Minibinder design against a PfkB domain protein from Thermodesulfobacteriota

Target sequence: MKQLFIAGIGEILFDVLADSEEIGGAPVNFAYHAGRLGADGAAISTLGDDDRGRRATYELMNRELCLSGVSIDPDHETGYVEARLDDQGVATYYFPDDIAWDHLKLNDTAMGFAAQVDAVCFGTLAQRSTESRKAIHTFLDTAPQALKVYDMNLRQNFYSKEIIAESIERADVLKLNDDEIKVIAPMLGLGSSERDMLKTLHDNFGLKCSVLTRGDKGSLIITEDNEIDHPGIEVKEISDTIGAGDSFTAAVTIGLLLGHSLKDISDHANRLAAHVCSCKGAMPAIPAKFKLIK

Starting binder sequence: MRKELLKKFSKEEQEELMKYIDLAFGRESGTDEDVLVLDRKFIRLYKKNLNPKEREKFIEEIWDEREEELRKKKR

Predicted starting complex, target first:
């Protein structure tokens, strides 16, 4: 019997649109998908003591995420990102300052989880806060047994060379997309082709697995002994791309923990991400055929 | 905790729920049980015994109780 415990650490947020609010956040989406694939998924984060915090708790518990590692901060709002339309209908996205995810706290339960998790996924956005960055680093440093997955997820300008380099140094698995590798290439002096850039990152940082996603052009996955280039899967009716990358990261993470071949990992992750793209929202229902853990 | 929703659980189940609730409130639980085990057990009991409307109400009542405890500490 192989039960995996997999955590996402960082932001919980609502995507706020003119007429809707949707629960999300890359670490939470990752943990959800890990759960749908058959692992026990947990979030490690901070919520506000407010209506959005209550709603997040209800919605995420119904999605079967473990929330015991989530702290409540009475002084800061539950995180959100707001889309605002101007008079011409053009969307502008606002990331508020000093939100609950900027004050990430490791309660006693979260510290206990550090000793137990088989993998933990973290990103860049929450690290815009020195306080939250320190909490993430502490969790990673206290979890020597865990596969450490950095899913870059760059948002606006909430990153720096220092944040990115320190994050890759702490990771076993790096995942980024084709837009993100272009952003970091000049920072880190990477080569000229996407494959050479990814290989340089893999080798220089001693990564166990390096993943480049390219949207409808598929993915490249590199390990010490192998690499696989997958051409992608056509999605005839794209509904929503939010969460597809997070599902890809969850599939790769569990496949690696189970010792699956790179070919099987790549095939499965691309199929899962395509399914998520065909569904509304970041955390849609996932058919049982995608399960990796029985 | 509201009595009507607790009646949906056996006495043994209520004891297990209280271990989880104590953890969520930052109370000393008096148990060495694995936190993952408590979390998984709570999710199973919560979904087994409550329908979706009851689940939303149950979470709200737990949160209100926690909020009231925090107000008492600030006095």
């Amino acid at each position: 019997m192989k039960q995996l415990f997999i955590a996402g650490i960082g932001e919980i947020l609502f995507d706020v649109l003119a007429d809707s609010e949707e629960i999300g956040g890359a670490p939470v989406n990752f943990a959800y998908h890990a759960g749908r694939l058959g692992a026990d998924g947990a979030a490690i984060s901070t919520l506000g003591d407010d209506d959005r915090g209550r709603r997040a708790t209800y919605e995420l518990m119904n999605r079967e995420l473990c929330l015991s590692g989530v702290s409540i901060d009475p002084d800061h709002e539950t995180g959100y990102v707001e889309a605002r339309l101007d008079d011409q209908g053009v969307a502008t996205y606002y990331f508020p300052d000093d939100i609950a995810w900027d004050h990430l706290k490791l309660n006693d339960t979260a510290m206990g989880f550090a000793a137990q998790v088989d993998a933990v996924c973290f990103g860049t956005l929450a690290q815009r806060s020195t306080e939250s960055r320190k909490a993430i680093h502490t969790f990673l440093d206290t979890a020597p047994q865990a596969l450490k997955v950095y899913d870059m997820n760059l948002r606006q300008n909430f990153y720096s060379k220092e944040i990115i380099a320190e994050s890759i140094e702490r990771a076993d698995v790096l995942k980024l997309n084709d837009d993100e590798i272009k952003v970091i290439a000049p920072m880190l002096g990477l080569g000229s082709s996407e494959r050479d850039m990814l290989k340089t990152l893999h080798d220089n940082f001693g990564l166990k697995c390096s993943v480049l996603t390219r949207g409808d052009k598929g993915s490249l996955i590199i390990t010490e002994d192998n690499e696989i280039d997958h051409p992608g899967i056509e999605v005839k009716e794209i509904s929503d791309t939010i969460g597809a990358g997070d599902s890809f990261t969850a599939a790769v993470t569990i496949g690696l923990l189970l010792g699956h071949s790179l070919k099987d990992i790549s095939d499965h992750a691309n199929r899962l991400a395509a399914h998520v793209c065909s569904c509304k929202g970041a955390m849609p229902a996932i058919p049982a055929k995608f399960k990796l853990i029985k | 905790m509201r009595k009507e929703l607790l009646k949906k659980f056996s006495k043994e189940e209520q004891e297990e729920l209280m271990k989880y609730i104590d953890l969520a409130f930052g109370r000393e639980s008096g148990t060495d049980e694995d936190v993952l085990v408590l979390d998984r057990k709570f999710i199973r009991l919560y979904k087994k015994n409550l329908n979706p409307k009851e689940r939303e109400k149950f979470i709200e009542e737990i949160w209100d109780e926690r909020e009231e405890e925090l107000r008492k500490k600030k006095r």

All structures and outcomes here are computed predictions, and none comes from a laboratory measurement.

Mutant 1. The binder changes from V to T at position 35, in helix 3, and from E to N at position 67, in helix 4. V35 rests against the target's T109 and F113, while E67 forms a salt bridge with target R54 but lies near the like-charged D49. The variant is predicted to bind worse than the starting design, which is kept. No reliable bound structure emerges. A hydroxyl beside the target's F113 ring may be unwelcome, or the salt bridge may be missed; the two changes cannot be separated.

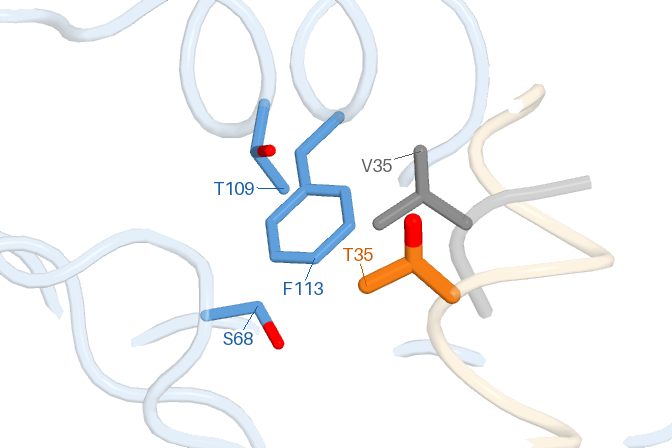
V to T at binder position 35 near target S68, T109 and F113, with the old side chain gray, the new one orange and the target's residues blue. Throughout, dashed lines are the polar contacts of just the one model drawn; the text goes by what most predictions agree on, which may be fewer bonds.

Mutant 2. The change is D to G at position 39, in helix 3, where the aspartate lies against C66 in a target loop. In this binder, glycine is predicted to reduce binding, so the starting design stays. The binder cannot be placed on the target with confidence. Glycine offers no side chain to meet C66 and tends to loosen helices, and either effect could be responsible.

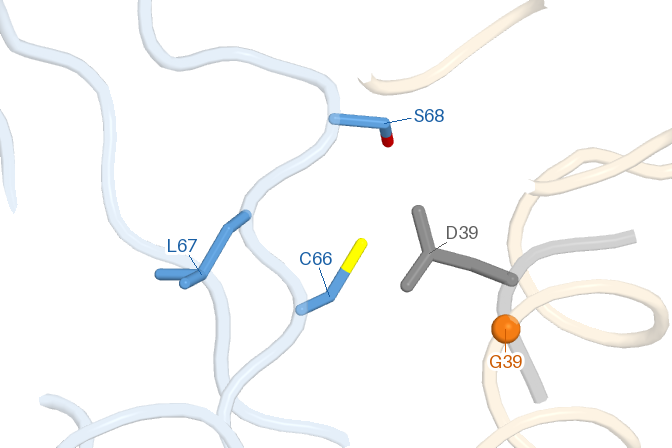
D to G at binder position 39, with target C66, L67 and S68.

Mutant 3. The change is W to M at position 63, in helix 4. The tryptophan covers the target's G53, R54, T57 and I72 and hydrogen bonds to its D49. The modelled complex is less tight than that of the starting design, and the change is dropped. Its arrangement is uncertain. Methionine is hydrophobic but narrow and flexible, so it probably cannot replace a broad ring lying across several target residues.

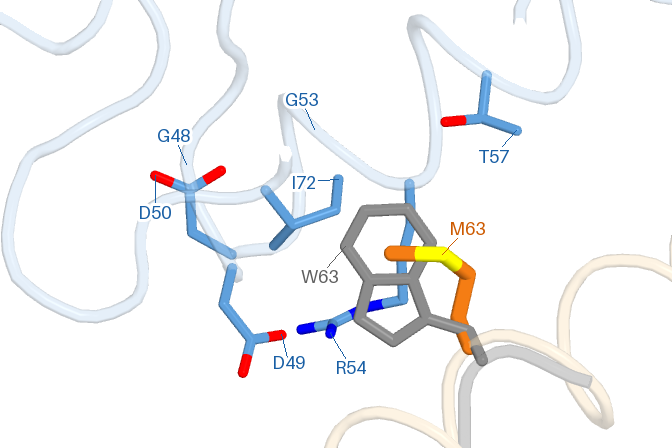
W to M at binder position 63, with target D49, G53, R54, T57 and I72.

Mutant 4. The change is I to V at position 59, in helix 4, where isoleucine touches T57 and M61 on a target helix. The predicted verdict is neutral, and the starting design remains the best so far. Valine still meets M61 but no longer reaches T57, and binder D64 loses its salt bridge with target R54. A slightly smaller hydrophobic side chain seems adequate here, perhaps because the M61 contact survives.

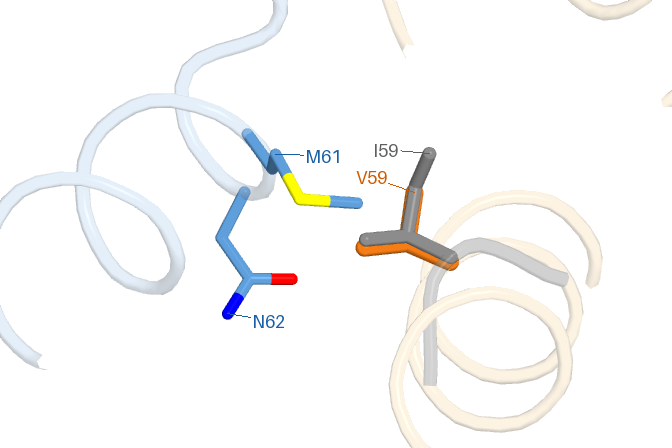
I to V at binder position 59 near target M61 and N62, with the old binder laid onto the new pose.

Mutant 5. Helix 3 takes two changes, R to Q at position 40 and I to V at position 43. R40 lies against the target's D40 and forms a salt bridge with it, and I43 touches target E64. The variant is expected to bind the target worse, and neither change is kept. No dependable pose is found. Glutamine gives up the charge that complements D40 and valine has less reach, but either or both could account for the loss.

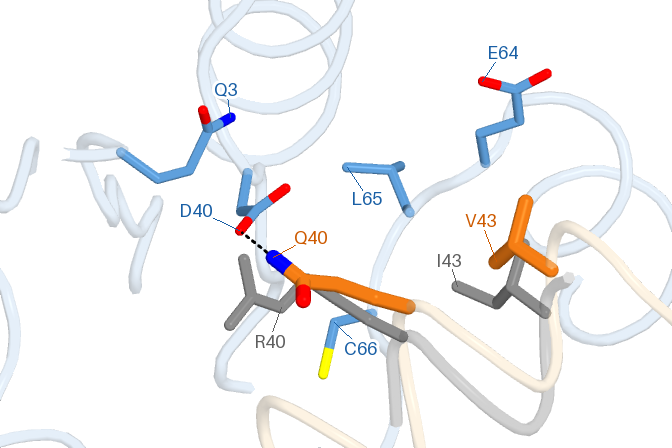
R to Q at binder position 40 and I to V at position 43, with target D40, E64, L65 and C66.

Mutant 6. The changes, both in helix 3, are F to W at position 42 and K to T at position 47. F42 sits against the target's M61, and K47 forms a salt bridge with target E64. Together they reduce predicted binding, leaving the starting design in place. The bound structure is again unresolved. The larger ring may crowd M61, and a short, neutral threonine cannot form the salt bridge, though neither effect is tested alone.

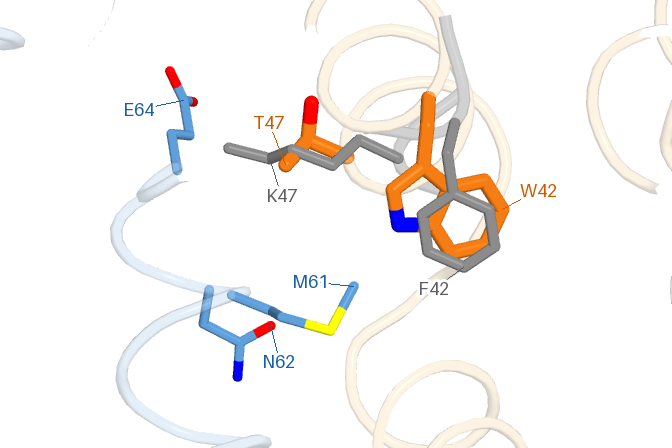
F to W at binder position 42 and K to T at position 47, with target M61, N62 and E64.

Mutant 7. The change is W to Q at position 63, replacing the ring that spans the target's G53, R54, T57 and I72 and hydrogen bonds to D49. This complex is computed to be less tight than the starting one, so tryptophan stays. There is no trustworthy pose to inspect. Glutamine can donate a hydrogen bond and methionine is hydrophobic, yet both fare worse, which suggests that the ring's size and flat shape matter.

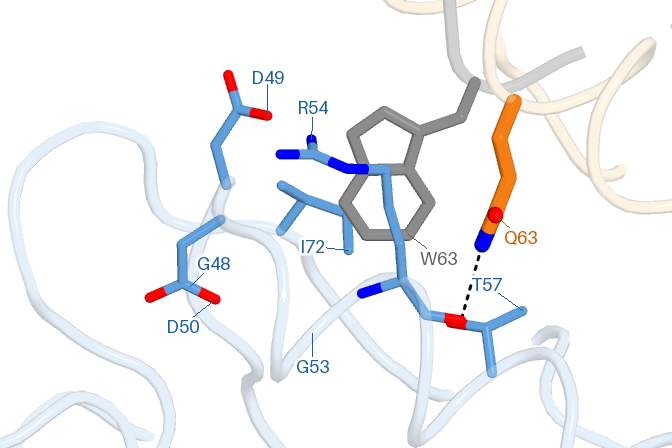
W to Q at binder position 63, with target D49, G53, R54, T57 and I72.

Mutant 8. The change is P to E at position 52, in helix 4, where proline only grazes the target's Y58. The predicted verdict is a large gain, and this becomes the best design so far. Glutamate merely brushes target Y58 and N62. Elsewhere, binder D34 gains a hydrogen bond to target Q116, and binder R40 gains one to the backbone of target E64. The local contacts do not explain so large an effect; replacing proline may let the helices settle differently.

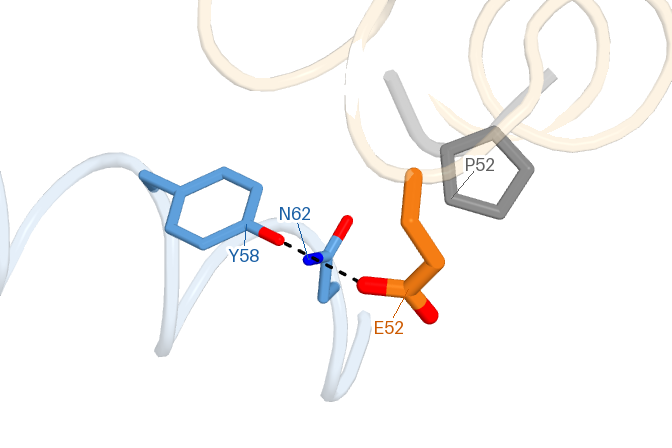
P to E at binder position 52, with target Y58 and N62.

Mutant 9. The changes are V to P at position 35 and L to I at position 36, in helix 3. In the best design so far, V35 touches the target's F113, and L36 touches its F5, D40 and C66. The variant is predicted to bind far worse and is discarded. P35 meets both T109 and F113, and I36 keeps leucine's partners, but binder Y20 loses a hydrogen bond to target S68. With local packing largely preserved, the cause may be helix strain from proline or from the beta-branched isoleucine.

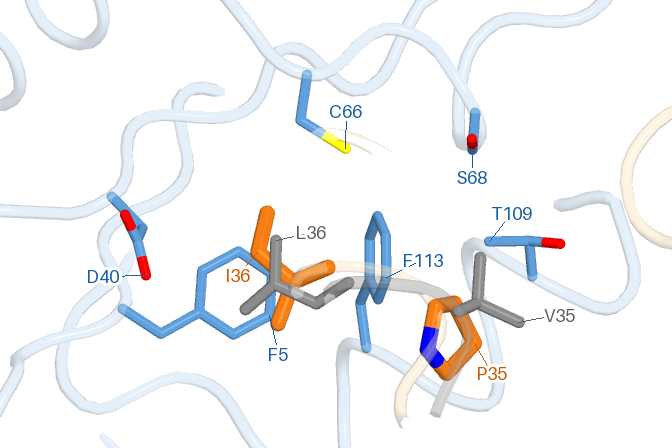
V to P at binder position 35 and L to I at position 36, with target F5, D40, C66, T109 and F113.

Mutant 10. The change is L to F at position 23, in helix 2, where leucine makes no consistent contact with the target. In this binder, phenylalanine sharply reduces predicted binding, and it is not adopted. No convincing complex is obtained. Interface contacts offer no explanation, but the bulkier ring might disturb the packing of the binder's own helices.

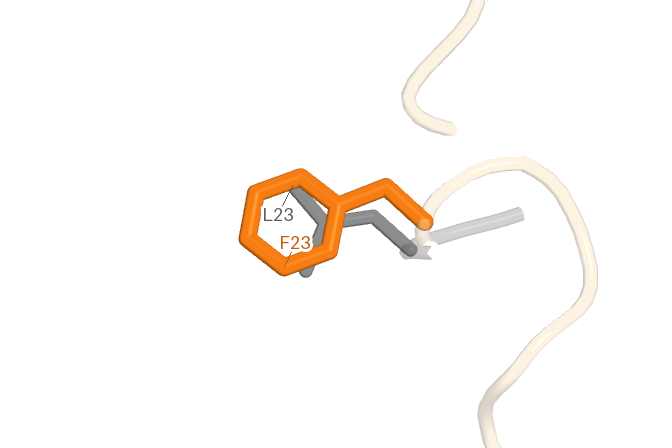
L to F at binder position 23, with the variant laid onto the earlier design's pose and no target residue close enough to draw.

Mutant 11. The changes are L to Y at position 36, in helix 3, and E to H at position 56, in helix 4. L36 contacts the target's F5, D40 and C66, and E56 lies against target Y58. The modelled complex is much less tight than that of the best design so far, which stands. The binder shifts, with Y36 now against target F113 and Q116, and H56 touching and hydrogen bonding to target N62. Binder D39 gains hydrogen bonds to the target backbone at L67 and S68, but binder Y20 and D34 lose theirs, and V35 leaves target F113. Tyrosine may be too large for leucine's site, although the histidine could also drive the shift.

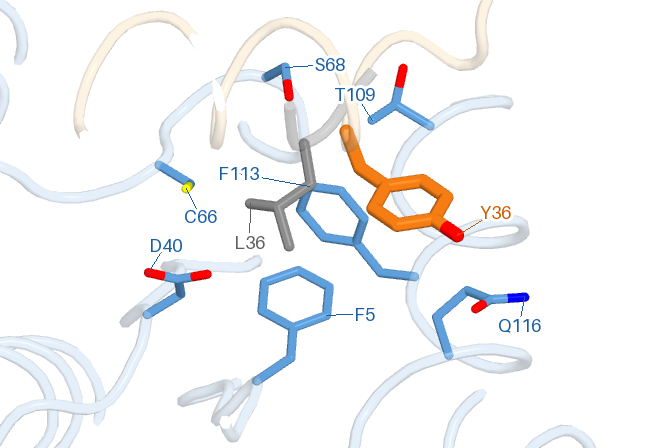
L to Y at binder position 36, with target F5, D40, C66, F113 and Q116.

Mutant 12. The change is E to V at position 67, in helix 4, where glutamate now lies against the target's D49, placing two negative charges together. The predicted verdict is a gain, and valine joins E52 in the best design so far. V67 still touches D49. Binder E60 and L70 gain contacts with target R54 and I72 respectively, and binder W63 trades its hydrogen bond to D49 for packing. Relief of charge repulsion is a likely contributor. Asparagine also removes the charge in mutant 1, so either the change at position 35 masks the benefit there or valine's nonpolar surface matters too.

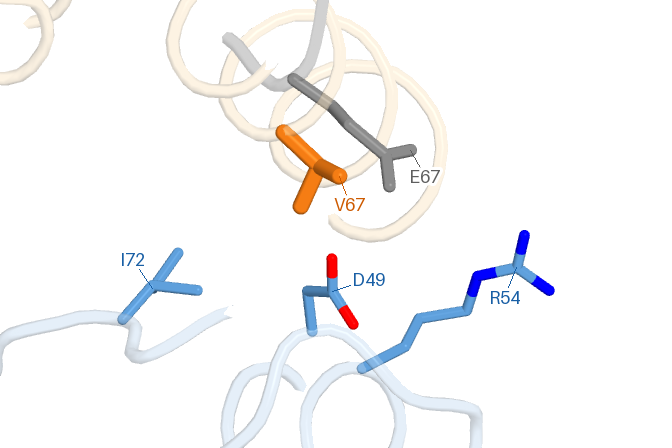
E to V at binder position 67, with target D49, R54 and I72.

Mutant 13. The changes are L to F at position 23, in helix 2, and R to K at position 71, in helix 4. L23 has no lasting target contact, while R71 forms a salt bridge with the target's D49. The variant is expected to bind far worse, so mutant 12 remains the best design so far. F23 only skims target T109, and K71 hardly reaches D49. Binder R40 gains a salt bridge with target D40, but the two hydrogen bonds gained in mutant 8 disappear. The shorter lysine may contribute, yet phenylalanine alone gives a large predicted loss in mutant 10 and could suffice here.

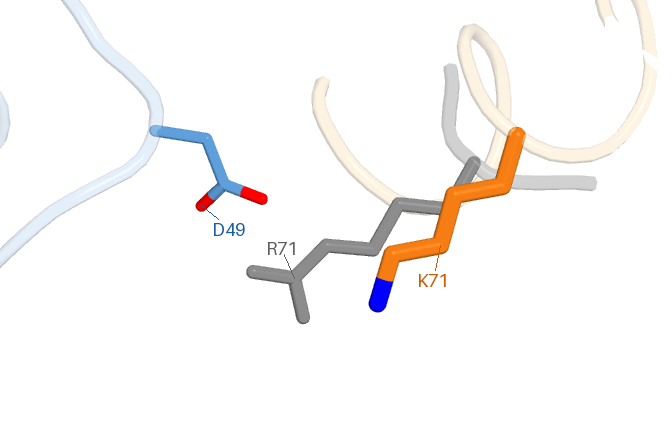
R to K at binder position 71, with target D49.

Mutant 14. The changes are A to T at position 24, in helix 2, and D to N at position 39, in helix 3. A24 has no regular contact with the target, and D39 rests against target C66. Together they boost predicted binding, and both are kept. T24 touches target L67 and S68 and hydrogen bonds to S68, while N39 retains the C66 contact. Binder Y20 now meets target C66 and hydrogen bonds to the L67 backbone, and binder F25 reaches target T57. The hydrogen bonds from mutant 8 are lost, as is a contact between binder I43 and target M61. Closer engagement of helix 2 plausibly explains the gain, but neither change can claim it alone.

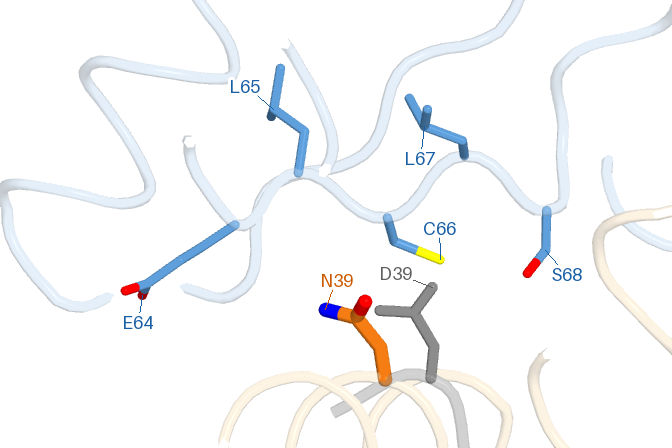
D to N at binder position 39, with target E64, L65, C66, L67 and S68.

Mutant 14 is the best design overall, with a confidently modelled interface and far better predicted binding than the start. It carries A to T at position 24, D to N at 39, P to E at 52 and E to V at 67.

Final binder sequence: MRKELLKKFSKEEQEELMKYIDLTFGRESGTDEDVLVLNRKFIRLYKKNLNEKEREKFIEEIWDERVEELRKKKR

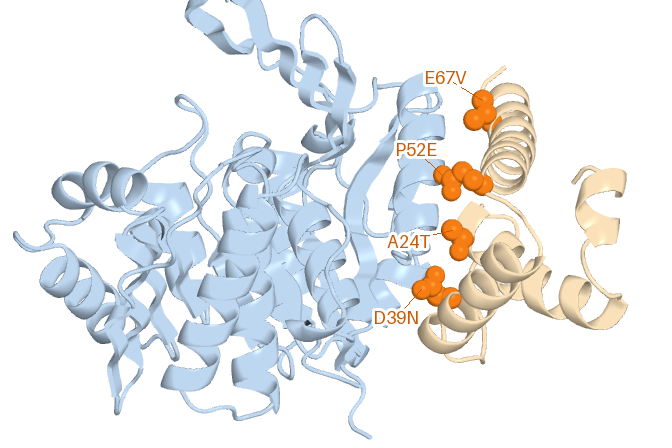
The whole final complex, with the target pale blue, the binder pale orange and the side chains that differ from the start shown as orange spheres.

The predictions favor a binder that covers the target helix running from G53 to N62 with hydrophobic side chains. Binder position 63 calls for a broad ring, with tryptophan preferred to methionine or glutamine. Binder F25, F42 and either isoleucine or valine at 59 meet target M61. Nearby, V35 and L36 of the binder cover target F113 and F5, and every paired change involving them is predicted to bind worse.

Along the target's C66 to S68 loop, the favored design offers Y20, T24 and N39, side chains that can both pack and hydrogen bond. Its charges complement the target's: binder R40, K47, R71 and K74 face target D40, E64, D49 and D75, and binder E60 and D64 face target R54, though none of these pairs is tested alone. The predictions also favor valine over an acid at binder position 67, beside target D49, and glutamate over proline at 52. They argue against glycine at 39 and against phenylalanine at 23, even though the original leucine there has no consistent contact with the target.